Biochemist: The target is a DUF721 domain-containing protein from Chromatiales.

Target sequence: MLAGNDLSQLVLRAREAGELDARVRTLLPDELAAHVTGAVLHEHTVVILADSAAWATRIRFHAPELVARLAPRYDGAVTRVHVKVRPTR

Starting minibinder: HNYKNLTKKERRELLAARLRRMMEAVGLPEEVIDRIISLYKETGDSKLAIQAAENDGLIPPSIAYLLEIRMEKAEAQV

Predicted complex (target, then binder):
Amino acid sequence: MLAGNDLSQLVLRAREAGELDARVRTLLPDELAAHVTGAVLHEHTVVILADSAAWATRIRFHAPELVARLAPRYDGAVTRVHVKVRPTR
Amino acid sequence: HNYKNLTKKERRELLAARLRRMMEAVGLPEEVIDRIISLYKETGDSKLAIQAAENDGLIPPSIAYLLEIRMEKAEAQV
């Protein structure tokens, strides 16, 4: 069924999220890394979740560098970084 | 996909079942799953149900985000 392949991809992306979150935090200055609450690969985009709009804006300045550093680890599958504000508390 | 003749109730039950399967697949605890499904069935709002659990610290933000985008796609198809 169509959902079966989507379900397998969901499981893969969920497993990757912990490693991706850690990798993104390593690639950012400590001050910015502290405000990353998660990271997921969706299609060809690494979506970084930030805890506020102000921090998201600062993290976005690093997007080209993050793409350059992340793409080799995912066989070029990462072509873009998007930063989204996700209020969680 | 042969969902074009579903009632509102049938649509919500179908989508609740899909959300349950996704949460089981990513390994969420049964108690967390039941709580999210209960709120989804009560409100009809998967984003609300998922975010409530995330706000309570029951699921990680990345997992919550993945579930939300998958439910948005599923809701558009059904």
């Amino acid at each position: 069924m169509l959902a079966g392949n989507d379900l397998s991809q969901l499981v893969l992306r969920a497993r990757e999220a912990g490693e991706l979150d850690a990798r993104v935090r390593t690639l950012l200055p400590d001050e910015l890394a502290a405000h990353v609450t998660g990271a997921v690969l969706h299609e060809h985009t690494v979506v970084i979740l930030a805890d506020s709009a102000a921090w998201a804006t600062r993290i976005r300045f690093h997007a080209p560098e993050l793409v350059a550093r992340l793409a080799p680890r995912y066989d070029g599958a990462v072509t873009r970084v998007h930063v989204k504000v996700r209020p969680t508390r | 996909h042969n969902y074009k003749n579903l009632t509102k109730k049938e649509r919500r039950e179908l989508l609740a079942a899909r959300l349950r399967r996704m949460m089981e697949a990513v390994g969420l605890p049964e108690e967390v799953i039941d709580r999210i499904i209960s709120l989804y069935k009560e409100t009809g709002d998967s984003k609300l149900a998922i975010q409530a659990a995330e706000n309570d610290g029951l699921i990680p933000p990345s997992i919550a985000y993945l579930l939300e985008i998958r439910m948005e796609k599923a809701e558009a198809q059904v």

Structural biologist: All structures and outcomes here are computed predictions, and none has been confirmed by experiment.

Biochemist: What does Ala25Leu/Leu66Arg do to the binder?

Structural biologist: It is predicted to weaken binding greatly. Binder Ala25 originally touches target Leu7, while Leu66, in helix 4, nestles among target Leu10, Arg13, Ala14 and Val40. The variant cannot be placed reliably, but arginine plausibly suits that largely nonpolar patch poorly, especially beside another arginine.

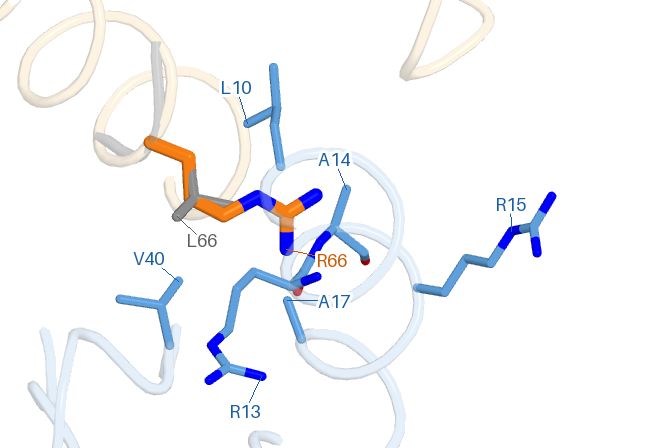
Leu66Arg is overlaid on the earlier pose near target Leu10, Arg13, Ala14 and Val40, with the old side chain gray, the new orange and target residues blue. These views use one predicted model apiece and draw its polar contacts as dashes; the text goes by what most predictions agree on, which may be fewer bonds.

Biochemist: What about Glu31Ser/Gln51Arg, again from the starting design?

Structural biologist: That ranks better and becomes the best design so far. In binder helix 3, Gln51 only grazes target Arg86, whereas Arg51 lies against it despite their like charges and hydrogen-bonds to the backbone of target Pro87. Position 31 makes no lasting contact, so Arg51 is the likelier contributor, though it isn't isolated.

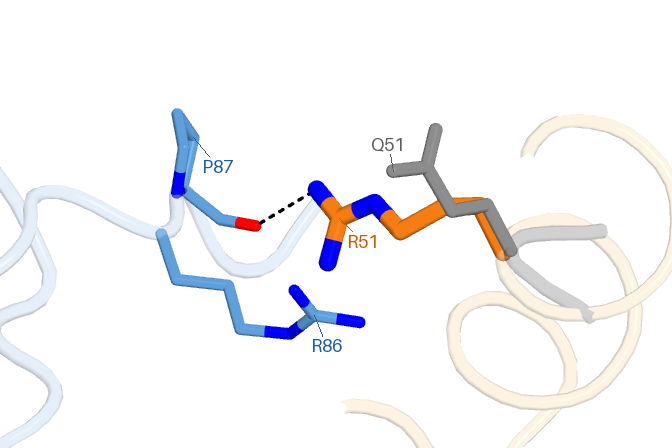
Gln51Arg is shown with target Arg86 and Pro87.

Biochemist: And adding Arg18Glu/Arg51Trp?

Structural biologist: The result is a poorer predicted binder. In helix 1, Glu18 keeps arginine's contact with target Leu2, adds a hydrogen bond to its backbone and reaches target Met1. But Trp51 loses the bond to target Pro87 and most contact with Arg86, which may outweigh those additions.

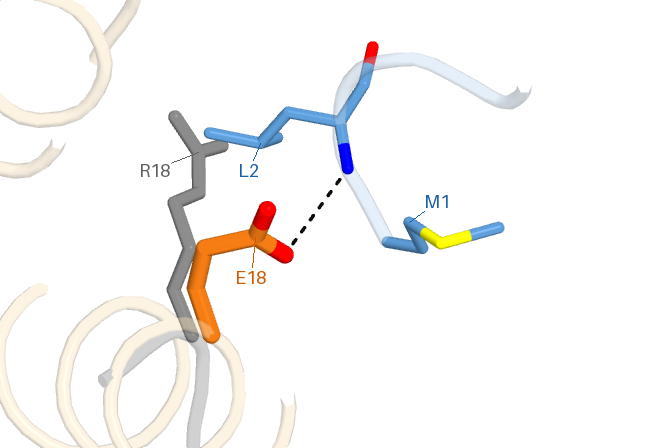
Arg18Glu appears beside target Met1 and Leu2.

Biochemist: How does Val26Ile/Pro61Trp/Leu66Ser fare?

Structural biologist: It ranks far worse. Beforehand, binder Val26 meets target Leu10 and Ala14, and binder Pro61 meets target Thr37. Serine at 66 would remove nonpolar packing, and tryptophan might crowd its neighbors, but without a dependable pose these are guesses.

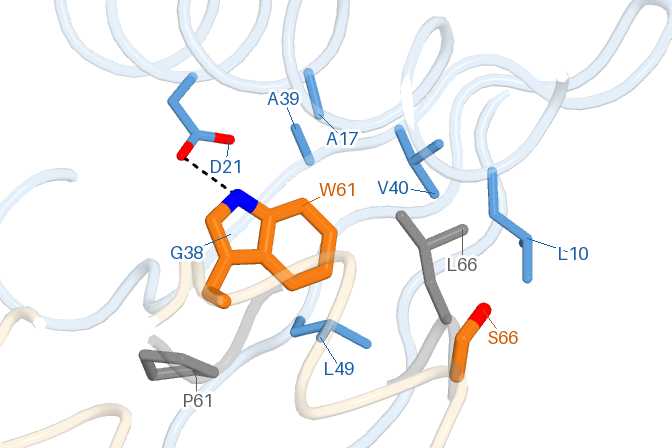
Pro61Trp/Leu66Ser is drawn with target residues including Leu10, Ala17, Val40 and Leu49.

Biochemist: What comes of Arg35Gln/Arg70Tyr/Gln77Lys?

Structural biologist: A predicted gain, and all three edits carry forward. In helix 4, Arg70 gives up a salt bridge and backbone hydrogen bond to target Asp6, while Tyr70 spreads across target Asp6, Gln9 and Leu10. Binder Lys73 takes over the salt bridge, so the ring may add packing without sacrificing the charge pair. Binder Lys77 just brushes Asp6, and position 35 makes no steady contact.

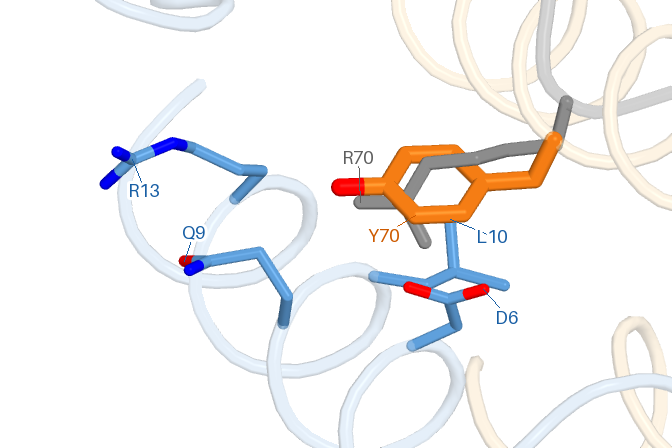
Arg70Tyr is shown with target Asp6, Gln9, Leu10 and Arg13.

Biochemist: What happens with Arg18Gln/Arg51Gly/Ile69Asp?

Structural biologist: Predicted binding weakens sharply. Gln18 hydrogen-bonds to the backbone of target Leu2, and Asp69 trades isoleucine's packing against target His42 for a salt bridge with Arg13. Gly51, however, loses its contacts, and binder Glu54 and Tyr65 stop packing against target Arg86. The new polar bonds apparently cannot compensate.

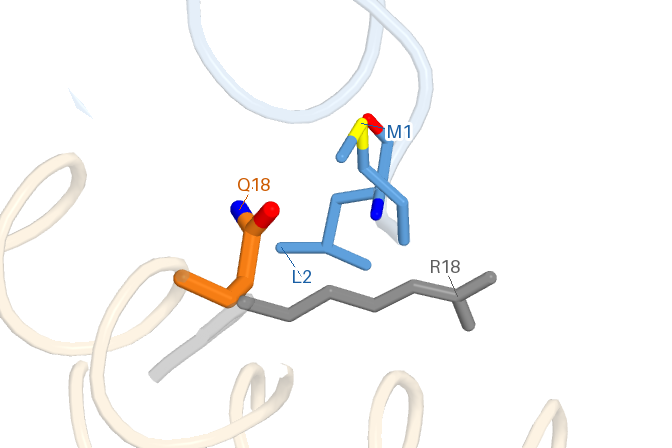
Arg18Gln appears with target Met1 and Leu2.

Biochemist: And Leu66Lys/Ile69Thr/Tyr70Asn?

Structural biologist: That is a large predicted loss, with no trustworthy pose. These helix 4 positions previously cover target residues including Leu10, Val40 and His42. Charged or smaller polar replacements probably dismantle that packing face.

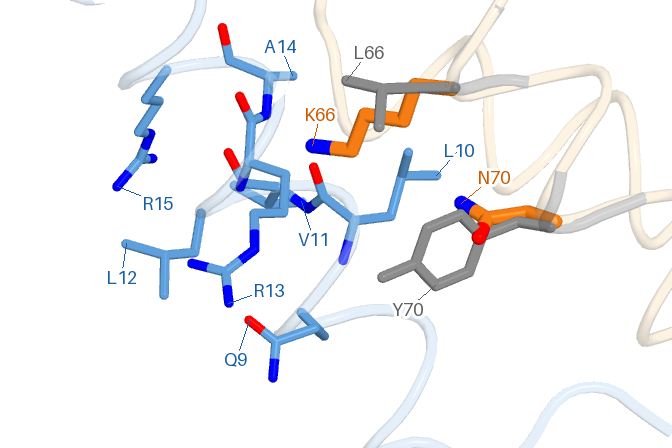
Leu66Lys/Tyr70Asn is overlaid on the earlier pose near target Gln9, Leu10, Arg13 and Ala14.

Biochemist: Where does Tyr3Lys/Arg18Leu/Arg51Gln rank?

Structural biologist: Worse than the best design so far. Binder loop position 3 loses a faint contact with target Met1, and position 18 shifts from Met1 to Leu2. Restoring Gln51 gives up the packing against target Arg86 and the bond to Pro87, again suggesting that arginine matters there.

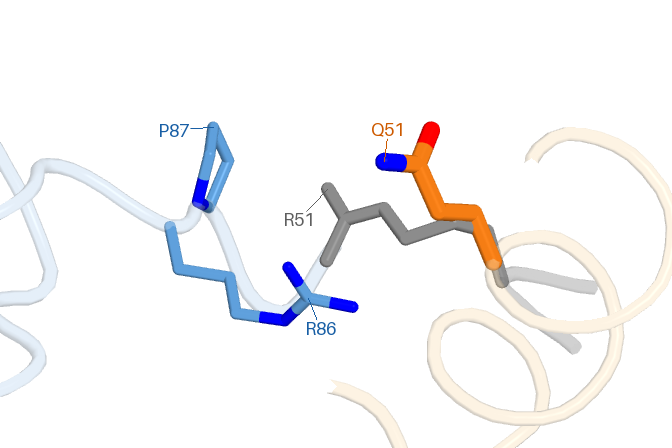
Arg51Gln is drawn beside target Arg86 and Pro87.

Biochemist: What does the round with Glu54Asp/Leu66Met show?

Structural biologist: A much poorer predicted binder. Met66 keeps leucine's partners and adds target Leu10. Asp54, in helix 3, retains the salt bridge to target Arg86, but binder positions 51, 54 and 65 all stop packing there, and the bond to target Pro87 disappears. The shorter acid may disturb this cluster, though methionine could share the blame.

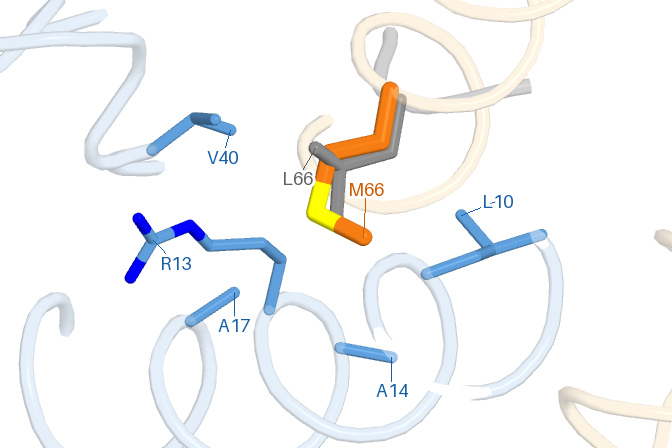
Leu66Met is shown among target Leu10, Arg13, Ala14, Ala17 and Val40.

Biochemist: How about Tyr65Glu/Glu68Leu?

Structural biologist: Predicted binding is about unchanged, so neither edit is kept. In helix 4, Glu65 loses tyrosine's contact with target Val40, keeps Val47 and Leu49, and forms salt bridges with Lys84 and Arg86. Binder Leu68 forfeits glutamate's bridge to Arg86, so the changes may cancel.

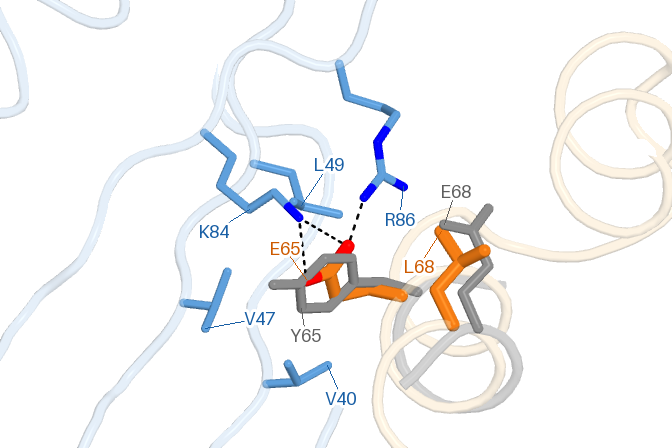
Tyr65Glu/Glu68Leu appears with target Val40, Val47, Leu49, Lys84 and Arg86.

Biochemist: What follows from Ser62Met/Tyr70Val?

Structural biologist: The design ranks far worse, and its placement is uncertain. Binder Ser62 skims target Ala17 and the strand from Gly38 to Val40, perhaps leaving no room for methionine. Valine at 70 would also lack tyrosine's reach.

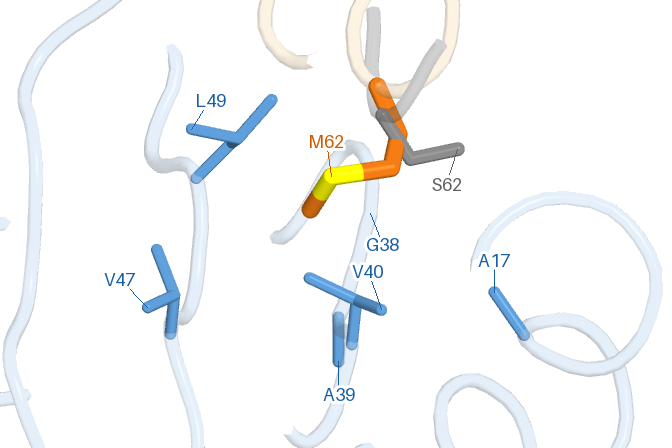
Ser62Met is drawn with target residues including Ala17, Gly38, Ala39 and Val40.

Biochemist: And Asn5Gly/Met22Ile/Arg51Gln?

Structural biologist: Together they are predicted to weaken binding greatly. Gln51 again loses arginine's hold on target Arg86 and Pro87. Ile22, in helix 1, keeps methionine's contacts with target Leu2 and Leu10, and loop position 5 has no stable partner. The contacts don't explain why this loss exceeds the earlier one involving Arg51Gln.

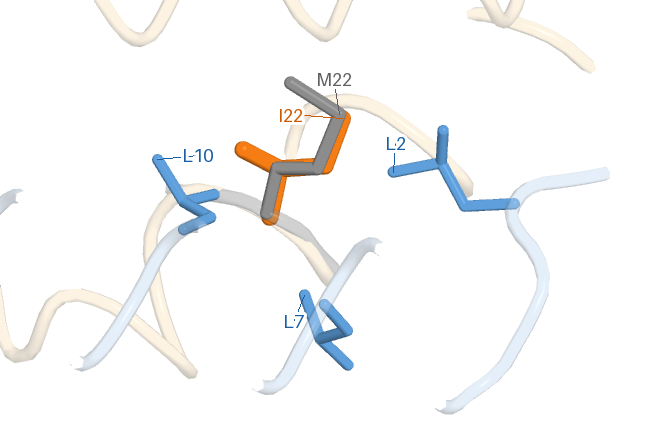
Met22Ile is shown with target Leu2, Leu7 and Leu10.

Biochemist: What is the effect of Pro61Gln/Tyr70Leu?

Structural biologist: A large predicted loss. The edits remove the proline resting on target Thr37 and the ring covering target Asp6, Gln9 and Leu10. No reliable complex emerges, so either could be responsible.

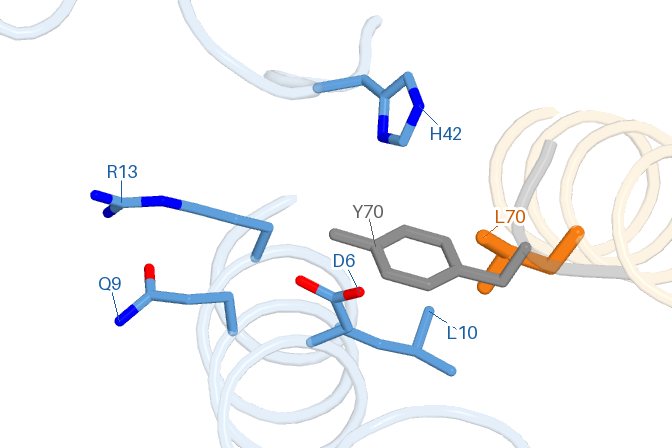
Tyr70Leu appears beside target Asp6, Gln9, Leu10, Arg13 and His42.

Biochemist: How does Arg18Leu/Ile69Asn compare?

Structural biologist: It ranks worse. Position 18 moves from target Met1 to Leu2, Asn69 loses isoleucine's contact with target His42, and binder Tyr70 exchanges target Gln9 for Leu2. Lost nonpolar packing at 69 is a plausible cause.

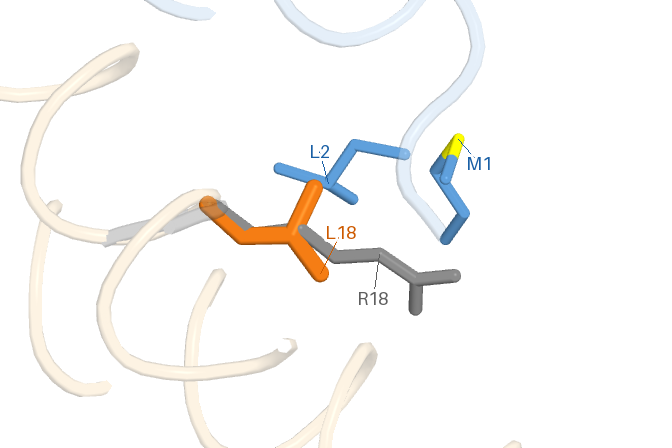
Arg18Leu is drawn with target Met1 and Leu2.

Biochemist: What about Arg18His/Ala25Leu?

Structural biologist: It ranks about the same and isn't retained. His18 exchanges target Met1 for Leu2 and Leu7, while Leu25 keeps target Leu7 and adds Val11. Since leucine is tolerated here, Leu66Arg probably drove the first round's loss.

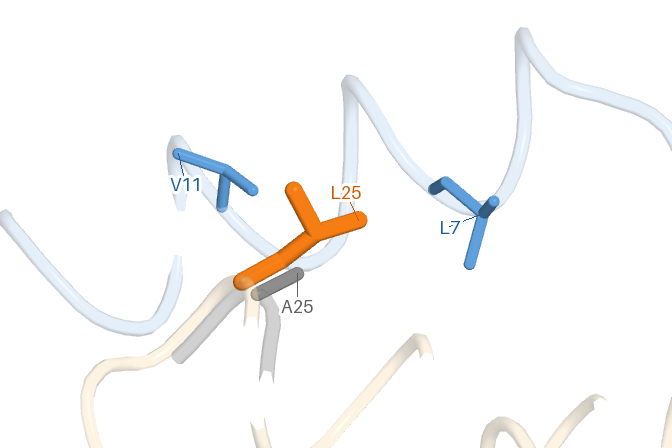
Ala25Leu is shown beside target Leu7 and Val11.

Biochemist: And Ala52Ser/Met71His?

Structural biologist: That pair is predicted to strengthen binding and joins the best design so far. Neither position, in helices 3 and 4 respectively, touches the target consistently before or after, so the contacts don't explain the gain.

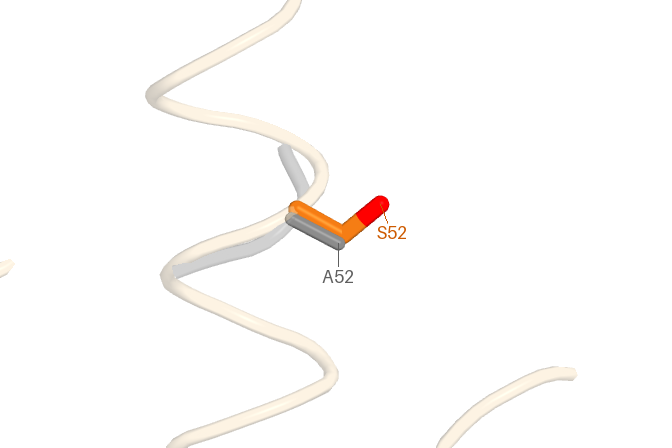
Ala52Ser is shown with no target residue near enough to draw.

Biochemist: What does His1Met/Tyr3Lys/Pro29Ser do?

Structural biologist: It leaves predicted binding essentially level and is set aside. Binder His1 and Tyr3 only graze target Met1, and none of the three new loop residues holds a contact, which fits a minor role.

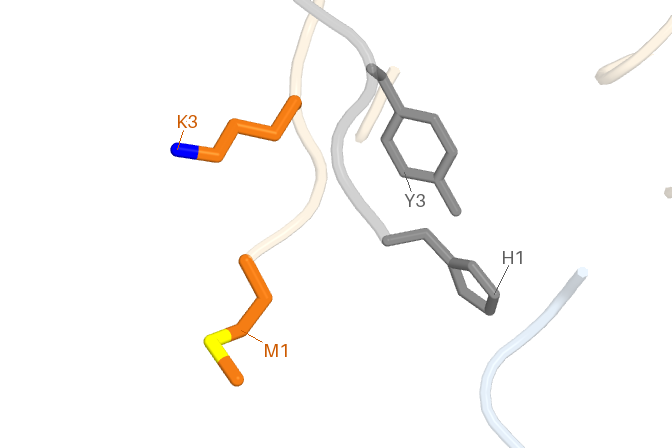
His1Met/Tyr3Lys appears with the old binder overlaid on the new pose and no target residue near enough to draw.

Biochemist: How does Arg18Ile/Ile69Lys fare?

Structural biologist: It is a poorer predicted binder. Ile18 still touches target Met1, but Lys69 scarcely meets target His42, which binder Tyr70 now contacts. Binder Tyr65 also leaves target Arg86. This again suggests a preference for isoleucine at 69.

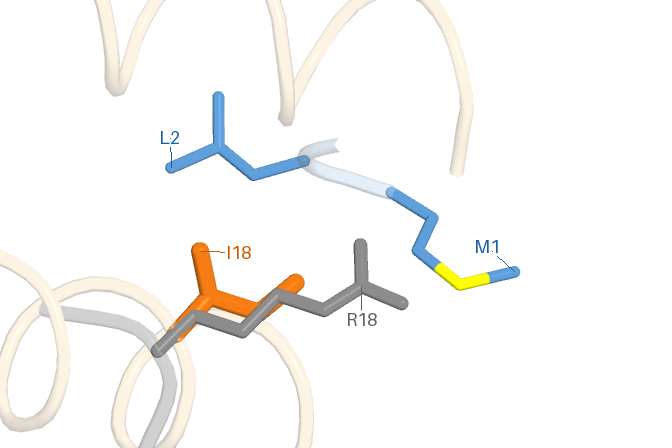
Arg18Ile is drawn beside target Met1 and Leu2.

Biochemist: Which design is best overall?

Structural biologist: The one carrying Glu31Ser/Arg35Gln/Gln51Arg/Ala52Ser/Arg70Tyr/Met71His/Gln77Lys. It ranks far better than the start, with a confidently predicted interface.

Final sequence: HNYKNLTKKERRELLAARLRRMMEAVGLPESVIDQIISLYKETGDSKLAIRSAENDGLIPPSIAYLLEIYHEKAEAKV

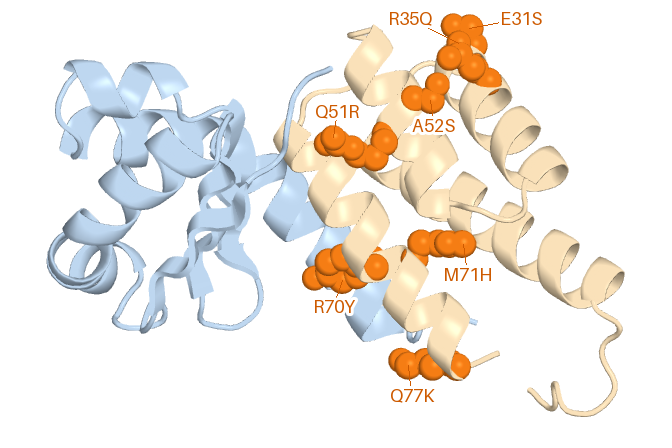
The whole final complex shows the target in pale blue, the binder in pale orange and side chains that differ from the start as orange spheres.

Biochemist: What does this target want from a binder?

Structural biologist: The predictions favor a largely nonpolar face on binder helices 1 and 4: Met22 and Val26 against target Leu10, Leu66 against target Ala14 and Val40, and Ile69 against target His42. Alongside, they favor aromatic Tyr70, with binder Lys73 and Lys77 pairing with target Asp6. Around target Arg86, they favor long side chains: binder Arg51, reaching the backbone of target Pro87, and the acids Glu54 and Glu68. Binder Tyr65 covers the target's strands, though glutamate serves comparably when paired with Leu68.

Because edits always come in groups, individual preferences remain inferences. Still, the predictions argue against replacing binder Arg51 or Leu66, putting polar or charged residues at 69, or shortening the side chains at 54 and 70.